# Mutating a minibinder against an Opitutae ACT domain-containing protein

The target was an ACT domain-containing protein from Opitutae, possibly a single domain of it.

Target sequence: MPLVIQLLPGEFAIARLPADAAIPDWARSTVFSATTRTTDELSILCPAVQIPPAVKHEAGWRLFKLRGPFNFTETGILSSVLDPLAFSRISILAHSTFDTDYVLVKQAQVEDAVRTLRNAEHTVERLT

Starting binder sequence: RDVTAAEVRARWPELRQIYFQRRPADGKLYAVLVGDEEFSEADRRAMREFIGPRYRVVFKRRRR

Predicted structure:
Amino acid sequence: MPLVIQLLPGEFAIARLPADAAIPDWARSTVFSATTRTTDELSILCPAVQIPPAVKHEAGWRLFKLRGPFNFTETGILSSVLDPLAFSRISILAHSTFDTDYVLVKQAQVEDAVRTLRNAEHTVERLT
Amino acid sequence: RDVTAAEVRARWPELRQIYFQRRPADGKLYAVLVGDEEFSEADRRAMREFIGPRYRVVFKRRRR
């Protein structure tokens, strides 16, 4: 199913804190943030510039938003994005929300990702 | 001249996804066709013929 996919501006990073850490103030964003707590870790995905240097993180990610909303009964939405990217050996992070999915790729692979998605019948818009 | 995803879609509108990619591991061109059901041998032959010999055609069934 062809989608409209939006490449958001700016660099994102994923940070790791101890599972019992308080969610820090720098985790907030008006653009995109995600905080996941498990018994093993507190994981924070947010704009890279917000993360203190001392915090363990992996930077250099660019954020694609699938333009939703999608019904929960719709199957194959995310896989229609991830399968072409995997076929092209593009590493990803994925994050699902109530309305849609987000996919991150490393900055160095963004142009390959855009081409890959367009070659898979998707429309890619670059937001500024 | 290479066949496009739009031309394949026009011929087989029921396909769930169609993508053309160069695979990095071998540098070869692939056309990946995704359907809800297994592809019959007749459909596989027709699709390979329509797409042409430049592409390695891969058939996938959409996972639930």
């Amino acid at each position: 199913m062809p989608l409209v996919i939006q490449l958001l501006p700016g660099e994102f990073a994923i940070a790791r804190l101890p599972a019992d850490a308080a969610i820090p103030d720098w985790a907030r964003s008006t653009v995109f943030s995600a905080t996941t707590r498990t018994t093993d870790e507190l994981s924070i995905l947010c704009p890279a510039v917000q993360i203190p240097p001392a915090v363990k993180h992996e930077a250099g990610w660019r954020l694609f938003k699938l333009r939703g909303p999608f019904n929960f009964t719709e199957t194959g939405i995310l896989s229609s994005v991830l399968d072409p990217l995997a076929f092209s050996r593009i590493s990803i992070l994925a994050h699902s929300t109530f309305d849609t999915d987000y996919v991150l790729v490393k900055q160095a692979q963004v142009e390959d990702a855009v081409r890959t998605l367009r070659n898979a019948e998707h429309t890619v818009e670059r937001l500024t | 001249r290479d066949v496009t995803a739009a031309e394949v879609r026009a011929r087989w509108p029921e396909l769930r996804q169609i993508y053309f990619q160069r695979r990095p591991a071998d540098g070869k061109l692939y056309a990946v066709l995704v359907g809800d059901e297994e592809f019959s041998e007749a459909d596989r032959r027709a699709m390979r013929e329509f797409i042409g010999p430049r592409y390695r055609v891969v058939f996938k069934r959409r996972r639930r």

All structures and binding outcomes described here were computed, and none was measured in an experiment.

## Candidate 1: Q21L/R23A/R62Y

Making Q21L/R23A/R62Y in the starting binder improved predicted binding. On the binder's first strand, Q21 had hydrogen-bonded to target S88 and the T116 backbone. Leucine gave up those bonds, kept the packing against target F87 and T116, and added P84. R23A removed a positive charge near target R89, at the cost of most of that position's contact with F87. In a binder loop, R62Y exchanged a hydrogen bond to the backbone of target T75 for one to that of G76, and packed against both residues.

Better nonpolar packing and less charge repulsion may both have helped, but no mutation was isolated. This candidate became the template, the design on which further mutations were made.

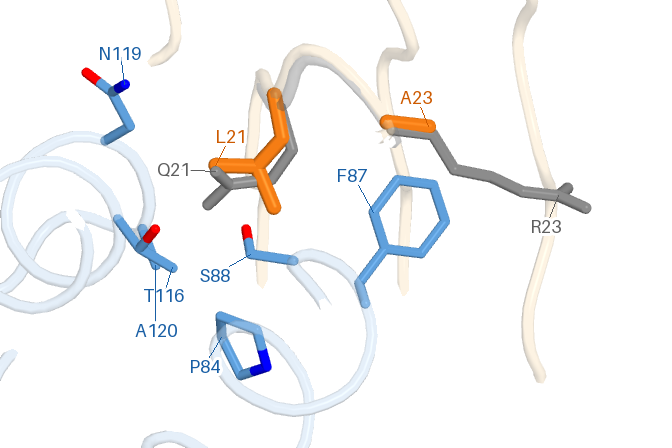
Q21L and R23A near target P84, F87, S88 and T116, with old side chains in gray, new ones in orange and target residues in blue. The close-ups each come from a single predicted structure, whose polar contacts are dashed; the text goes by what most predictions agree on, which may be fewer bonds.

## Candidate 2: Y19L/R64Q

With Y19L/R64Q, predicted affinity fell sharply. Binder Y19, on the first strand, had rested against target P84, F87 and A120, whereas loop residue R64 had no lasting contact. The variant could not be placed reliably on the target. Loss of the aromatic ring was the likelier cause, and neither mutation was kept.

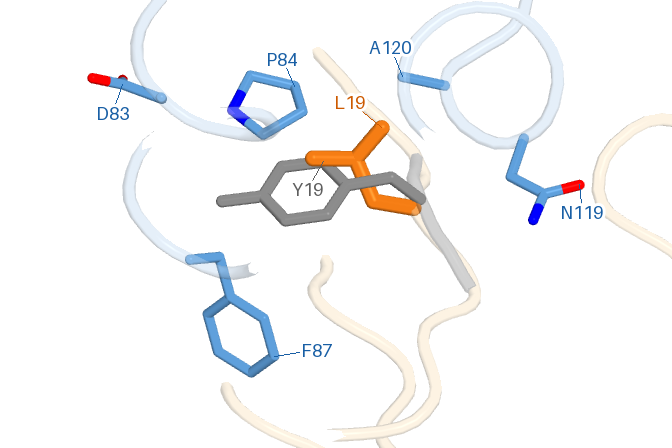
Y19L, overlaid on the template's pose, near target P84, F87 and A120.

## Candidate 3: I18E

I18E produced a large predicted loss. In the template, this first-strand isoleucine packed against target E121 and hydrogen-bonded to it through its own backbone. No dependable complex emerged for the mutant. Glutamate has the same backbone groups, so the trouble probably lay in putting a negative side chain beside E121. I18 stayed.

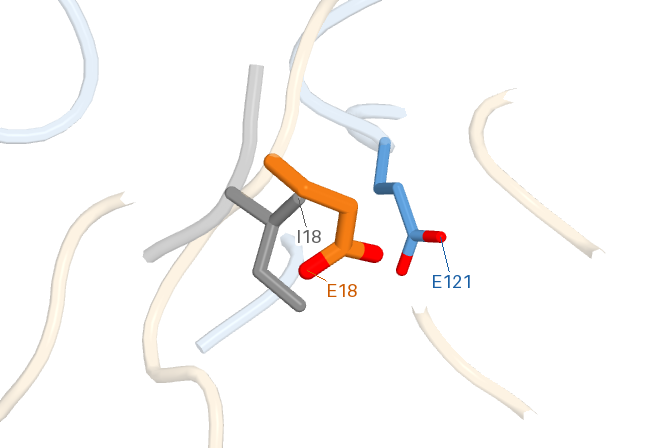
I18E beside target E121.

## Candidate 4: Q17Y

The Q17Y mutant was predicted to bind far worse and was set aside. On the first strand, Q17 had lain against target S80 and hydrogen-bonded to its backbone. Tyrosine replaced a flexible amide with a bulky ring, but without a trustworthy model of the complex, the contacts could not show why this template did not accept it.

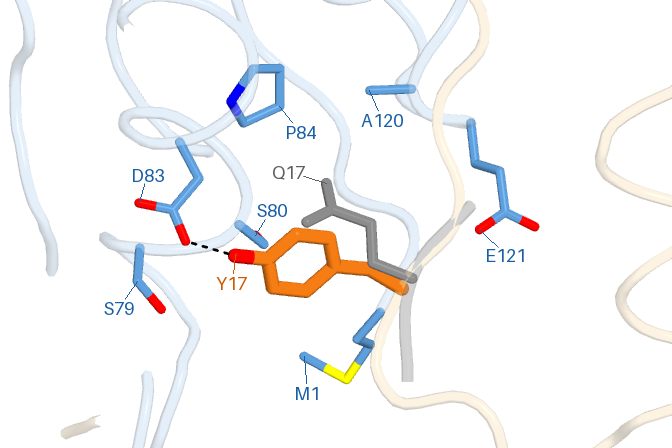
Q17Y with target S79, S80, D83 and P84.

## Candidate 5: Y19L

Y19L alone greatly reduced predicted binding. The binder's placement was again uncertain, showing that R64Q had not been needed for the loss in candidate 2. Leucine is hydrophobic too, so the target patch of P84, F87 and A120 seemed to call for more than that, probably the broad, flat face of a ring. The template retained Y19.

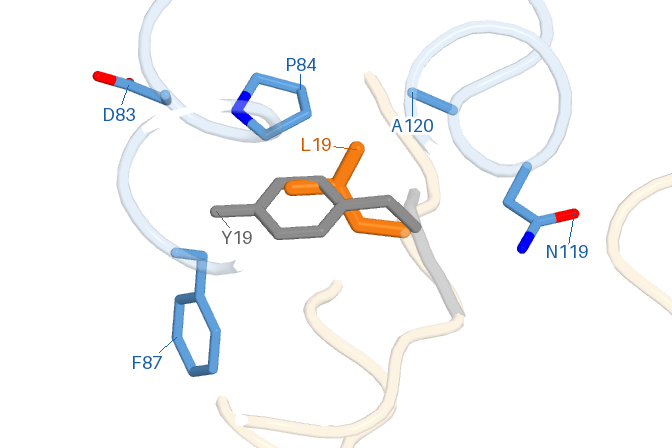
Y19L among target D83, P84, F87 and A120.

## Candidate 6: A5R/L21K/P24S

After A5R/L21K/P24S, predicted affinity fell. A5, in the binder's first helix, had only grazed target E121, while L21 had packed against target P84, F87 and T116, and loop residue P24 against S88 and R89. The new contacts could not be established. A charged lysine on a largely nonpolar patch and the removal of proline were both plausible causes. All three mutations were dropped.

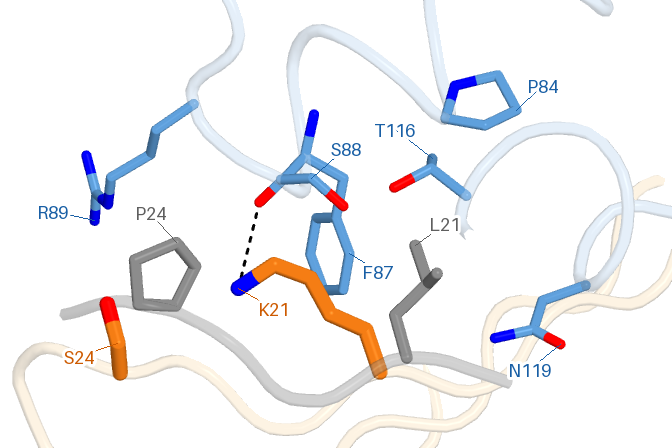
L21K and P24S near target P84, F87, S88, R89 and T116.

## Candidate 7: L21I

L21I left predicted binding essentially unchanged. Isoleucine still met target P84 and F87 but no longer packed against T116, suggesting that this contact was dispensable while an aliphatic side chain covered the rest of the patch. With no predicted gain, the template kept leucine.

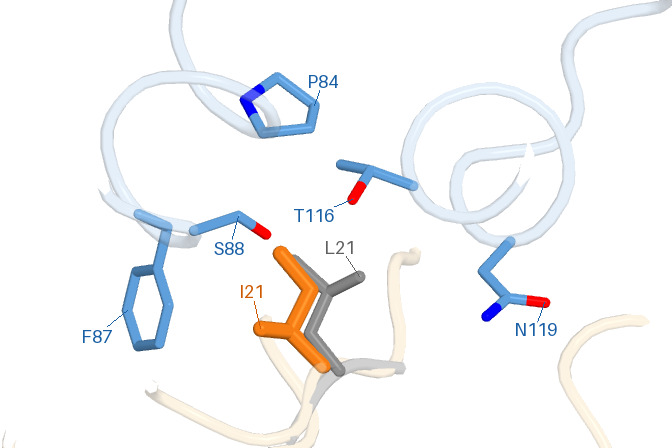
L21I with target P84, F87 and T116.

## Candidate 8: Y19N/V32A

The pair Y19N/V32A brought a steep drop in predicted affinity and was discarded. Both binder residues had touched target F87, Y19 from the first strand and V32 from the second. No convincing bound arrangement was found. The smaller side chains probably left F87 poorly covered, although candidate 5 suggested that losing the ring at position 19 could have been enough.

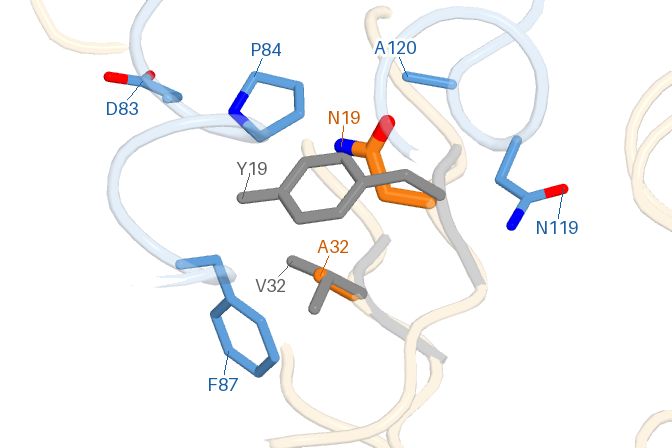
Y19N and V32A, overlaid on the template's pose, near target P84, F87 and A120.

## Candidate 9: L21F

With L21F, the binder was predicted to bind much worse. Its position on the target was unresolved, so any explanation was an inference. Phenylalanine is nonpolar like leucine and isoleucine, but its larger, rigid ring may not have fitted among target P84, F87 and T116. L21 remained.

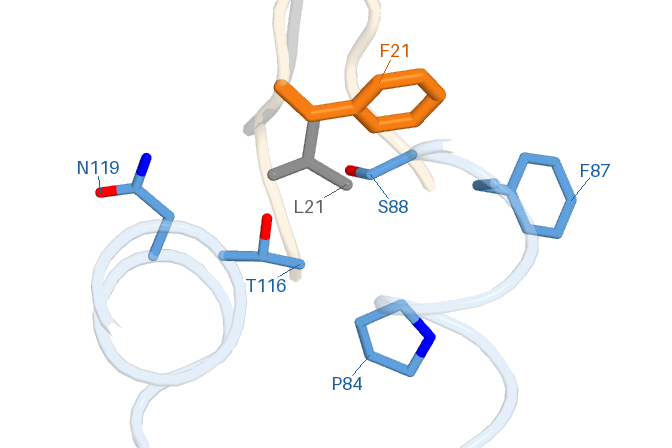
L21F beside target P84, F87 and T116.

## Candidate 10: R16I/V32A/R64H

R16I/V32A/R64H reduced predicted binding and was not carried forward. First-strand R16 had made a backbone-to-backbone hydrogen bond with target M1 and also bonded to the backbone of T75. Binder V32 had leaned on target F87, while R64 had no regular partner. The variant gave no reliable complex. Isoleucine's inability to form side-chain hydrogen bonds, or thinner packing around F87, could have been responsible.

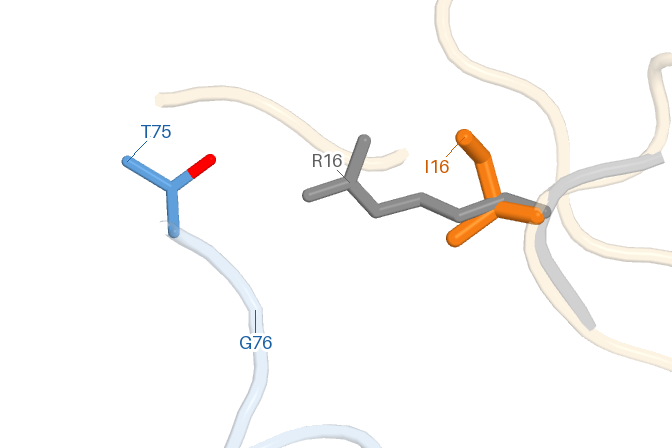
R16I near target T75 and G76.

## Candidate 11: Q17H/Y19F/L21V

Under Q17H/Y19F/L21V, predicted affinity held about level. Binder H17 packed against target S80 and P84, and hydrogen-bonded to the backbone of A120 instead of S80. F19 preserved the ring's contacts with target P84, F87 and A120 and added D83, while the shorter V21 reached only F87. Gains and losses may have cancelled, so none of these mutations was shown to be neutral alone. The template stayed as it was.

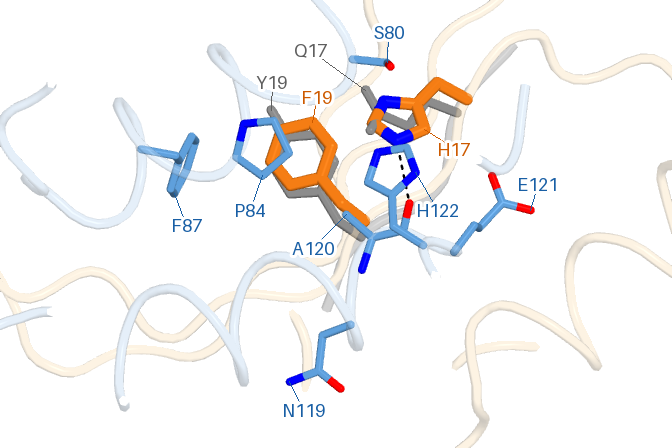
Y19F and Q17H with target S80, P84, F87 and A120.

## Candidate 12: F20M

F20M produced a large predicted gain. Before and after, this first-strand position made a backbone-to-backbone hydrogen bond with target N119, so the contacts did not explain the result. One possibility was that flexible methionine let the strand settle more comfortably against the target. The candidate became the new template.

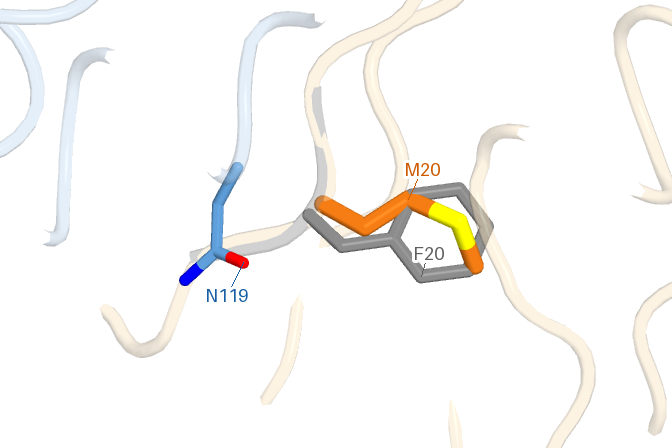
F20M beside target N119.

## Candidate 13: P24S

With P24S, predicted binding was greatly reduced. The binder's loop proline had packed against target S88 and R89, and serine replaced that packing with a hydrogen bond to the S88 backbone. Proline offers a nonpolar ring and restricts backbone motion, either of which may have been worth more than a hydrogen bond that must compete with water. P24 was retained.

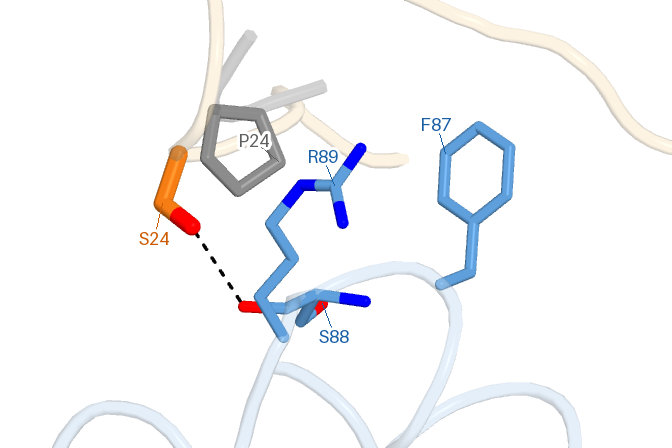
P24S near target F87, S88 and R89.

## Candidate 14: A5V/Y62E

A5V/Y62E made no appreciable difference to predicted binding. In the binder's helix, V5 packed against target E121, which alanine had only brushed. Binder E62 lost tyrosine's contacts with target T75 and G76 and brought a negative charge near D83. Either valine offset a cost at position 62 or neither change mattered much. Neither was adopted.

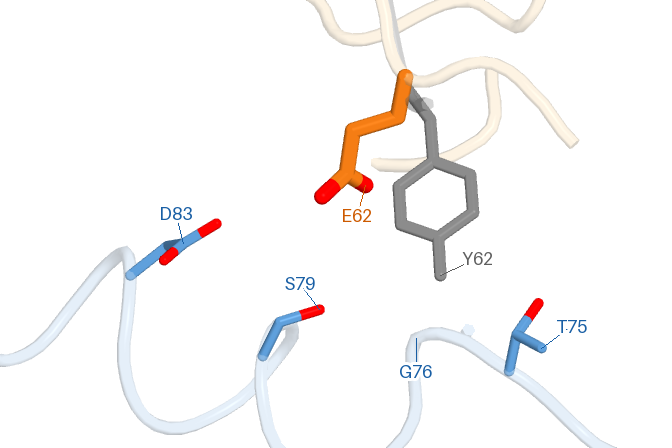
Y62E with target T75, G76, S79 and D83.

## Candidate 15: Y19F

On its own, Y19F lowered predicted affinity. Phenylalanine packed against target P84, F87 and A120 just as tyrosine had, leaving no evident reason why the hydroxyl mattered. The same mutation had been tolerated in candidate 11, but with two companions and before F20M. Tyrosine stayed in the template.

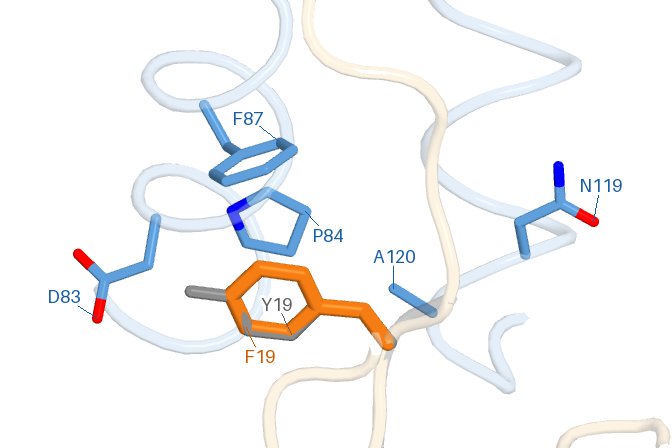
Y19F among target D83, P84, F87 and A120.

## Candidate 16: I18A/Y19F

The I18A/Y19F variant was predicted to bind far worse and was not kept. No bound position could be assigned with confidence. Because Y19F alone had cost less on the same template, I18A probably added to the damage, perhaps because alanine was too short to reproduce isoleucine's packing against target E121.

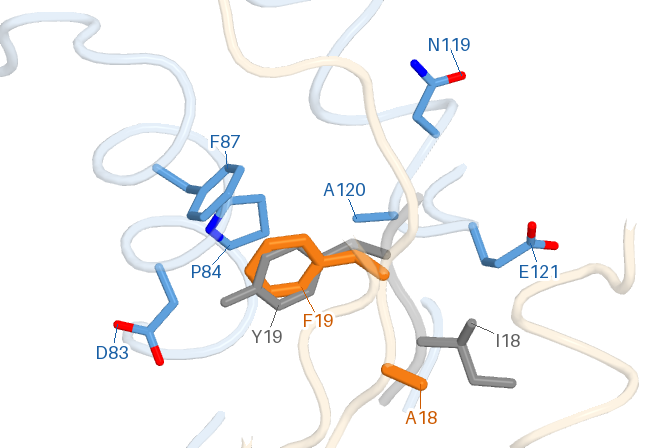
Y19F and I18A near target P84, F87, A120 and E121.

## Candidate 17: Q17Y/Y62F

With Q17Y/Y62F, predicted affinity rose, and both mutations entered the template. Binder Y17 lost glutamine's bond to the target S80 backbone but lay across S79, S80 and D83 and hydrogen-bonded to D83. F62 still packed against target T75 and G76, without the bond to G76. Elsewhere, binder R16 gained a hydrogen bond to target T75, and Y19 gained packing against D83.

Q17Y alone had caused a large predicted loss in candidate 4, when the binder carried F20 and Y62. Its effect therefore appeared to depend on M20, F62 or both.

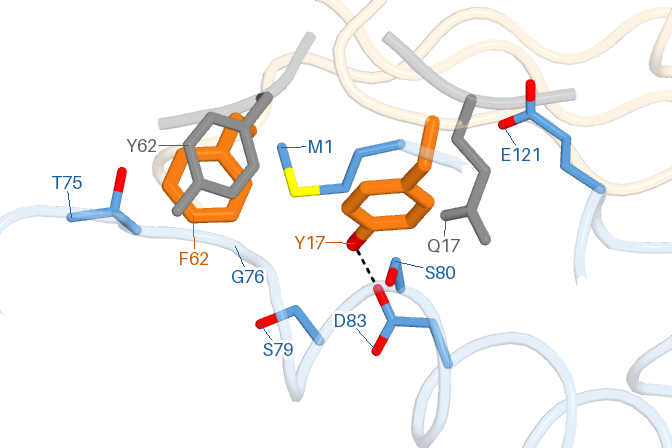
Q17Y and Y62F with target T75, G76, S79, S80 and D83.

## Candidate 18: Y17R/I18A/F62R

Y17R/I18A/F62R led to a large predicted loss, and the template stood. The mutations removed the side chains that had packed against target S79, S80 and D83, against E121, and against T75 and G76, respectively. Arginine might in principle have paired with D83, but no credible complex was obtained. The causes could not be separated, although I18A had also been suspect in candidate 16.

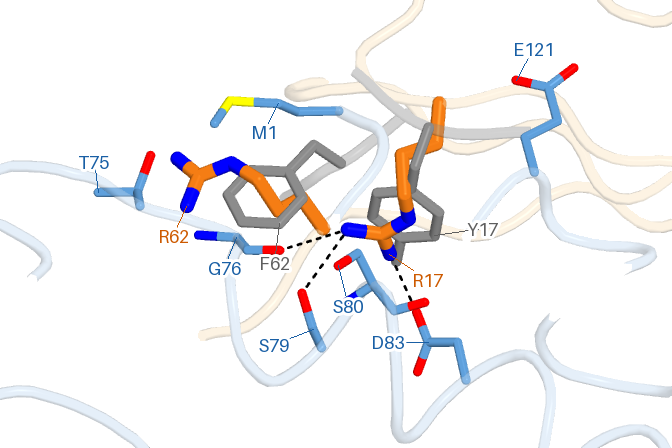
Y17R and F62R near target T75, G76, S80 and D83.

## Candidate 19: L21V/R22L/P24A

After L21V/R22L/P24A, predicted affinity fell steeply. Binder L21 had by now spanned target P84, F87, T116 and N119, but valine met only F87. Next along the strand, R22L lost a faint contact with F87, and P24A lost the packing against target S88 and R89. Binder A23 also came off F87, while V32 gained contact with it. Given candidate 13, removing the proline probably contributed. None of these mutations was kept.

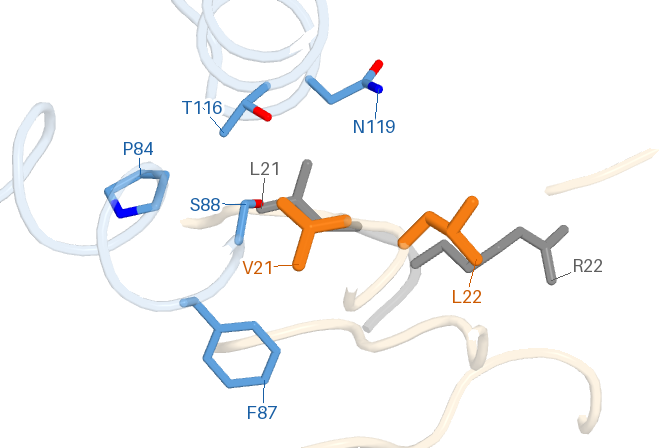
L21V and R22L with target P84, F87, T116 and N119.

## The final design and what the predictions favor

Candidate 17 was the best design overall and was predicted to bind far better than the starting binder. It carried Q17Y/F20M/Q21L/R23A/R62F.

Final binder sequence: RDVTAAEVRARWPELRYIYMLRAPADGKLYAVLVGDEEFSEADRRAMREFIGPRYRVVFKRFRR

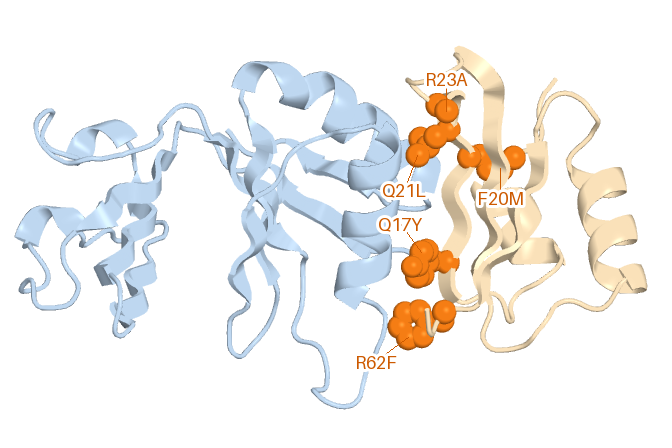
The final complex, with the target in pale blue, the binder in pale orange and side chains that differ from the start as orange spheres.

The binder's first strand carried most of the confidently modelled interface. The backbones of R16, I18 and M20 hydrogen-bonded to target M1, E121 and N119, respectively. Binder Y19, L21 and A23, with Y30 from the second strand, gathered around target F87, and helix residue R9 formed a salt bridge with target E121.

Along that strand, the predictions favor isoleucine at 18, tyrosine at 19, methionine over phenylalanine at 20 and a medium aliphatic side chain, leucine or isoleucine, at 21, followed by proline at 24 in the loop. They also support alanine at 23, tyrosine at 17 facing target D83, and an aromatic ring at 62 against T75 and G76, though these appeared in predicted gains only alongside other mutations, and position 62 also tolerated glutamate when paired with A5V.

The predictions argue against a negative charge at 18, loss of the ring at 19, a bulky ring at 21 and replacement of P24. On the weaker evidence of combined mutations, they also disfavor alanine at 18 and lysine at 21. They support tyrosine at 17 only in the company of M20 and F62, so it would need checking again in any other background.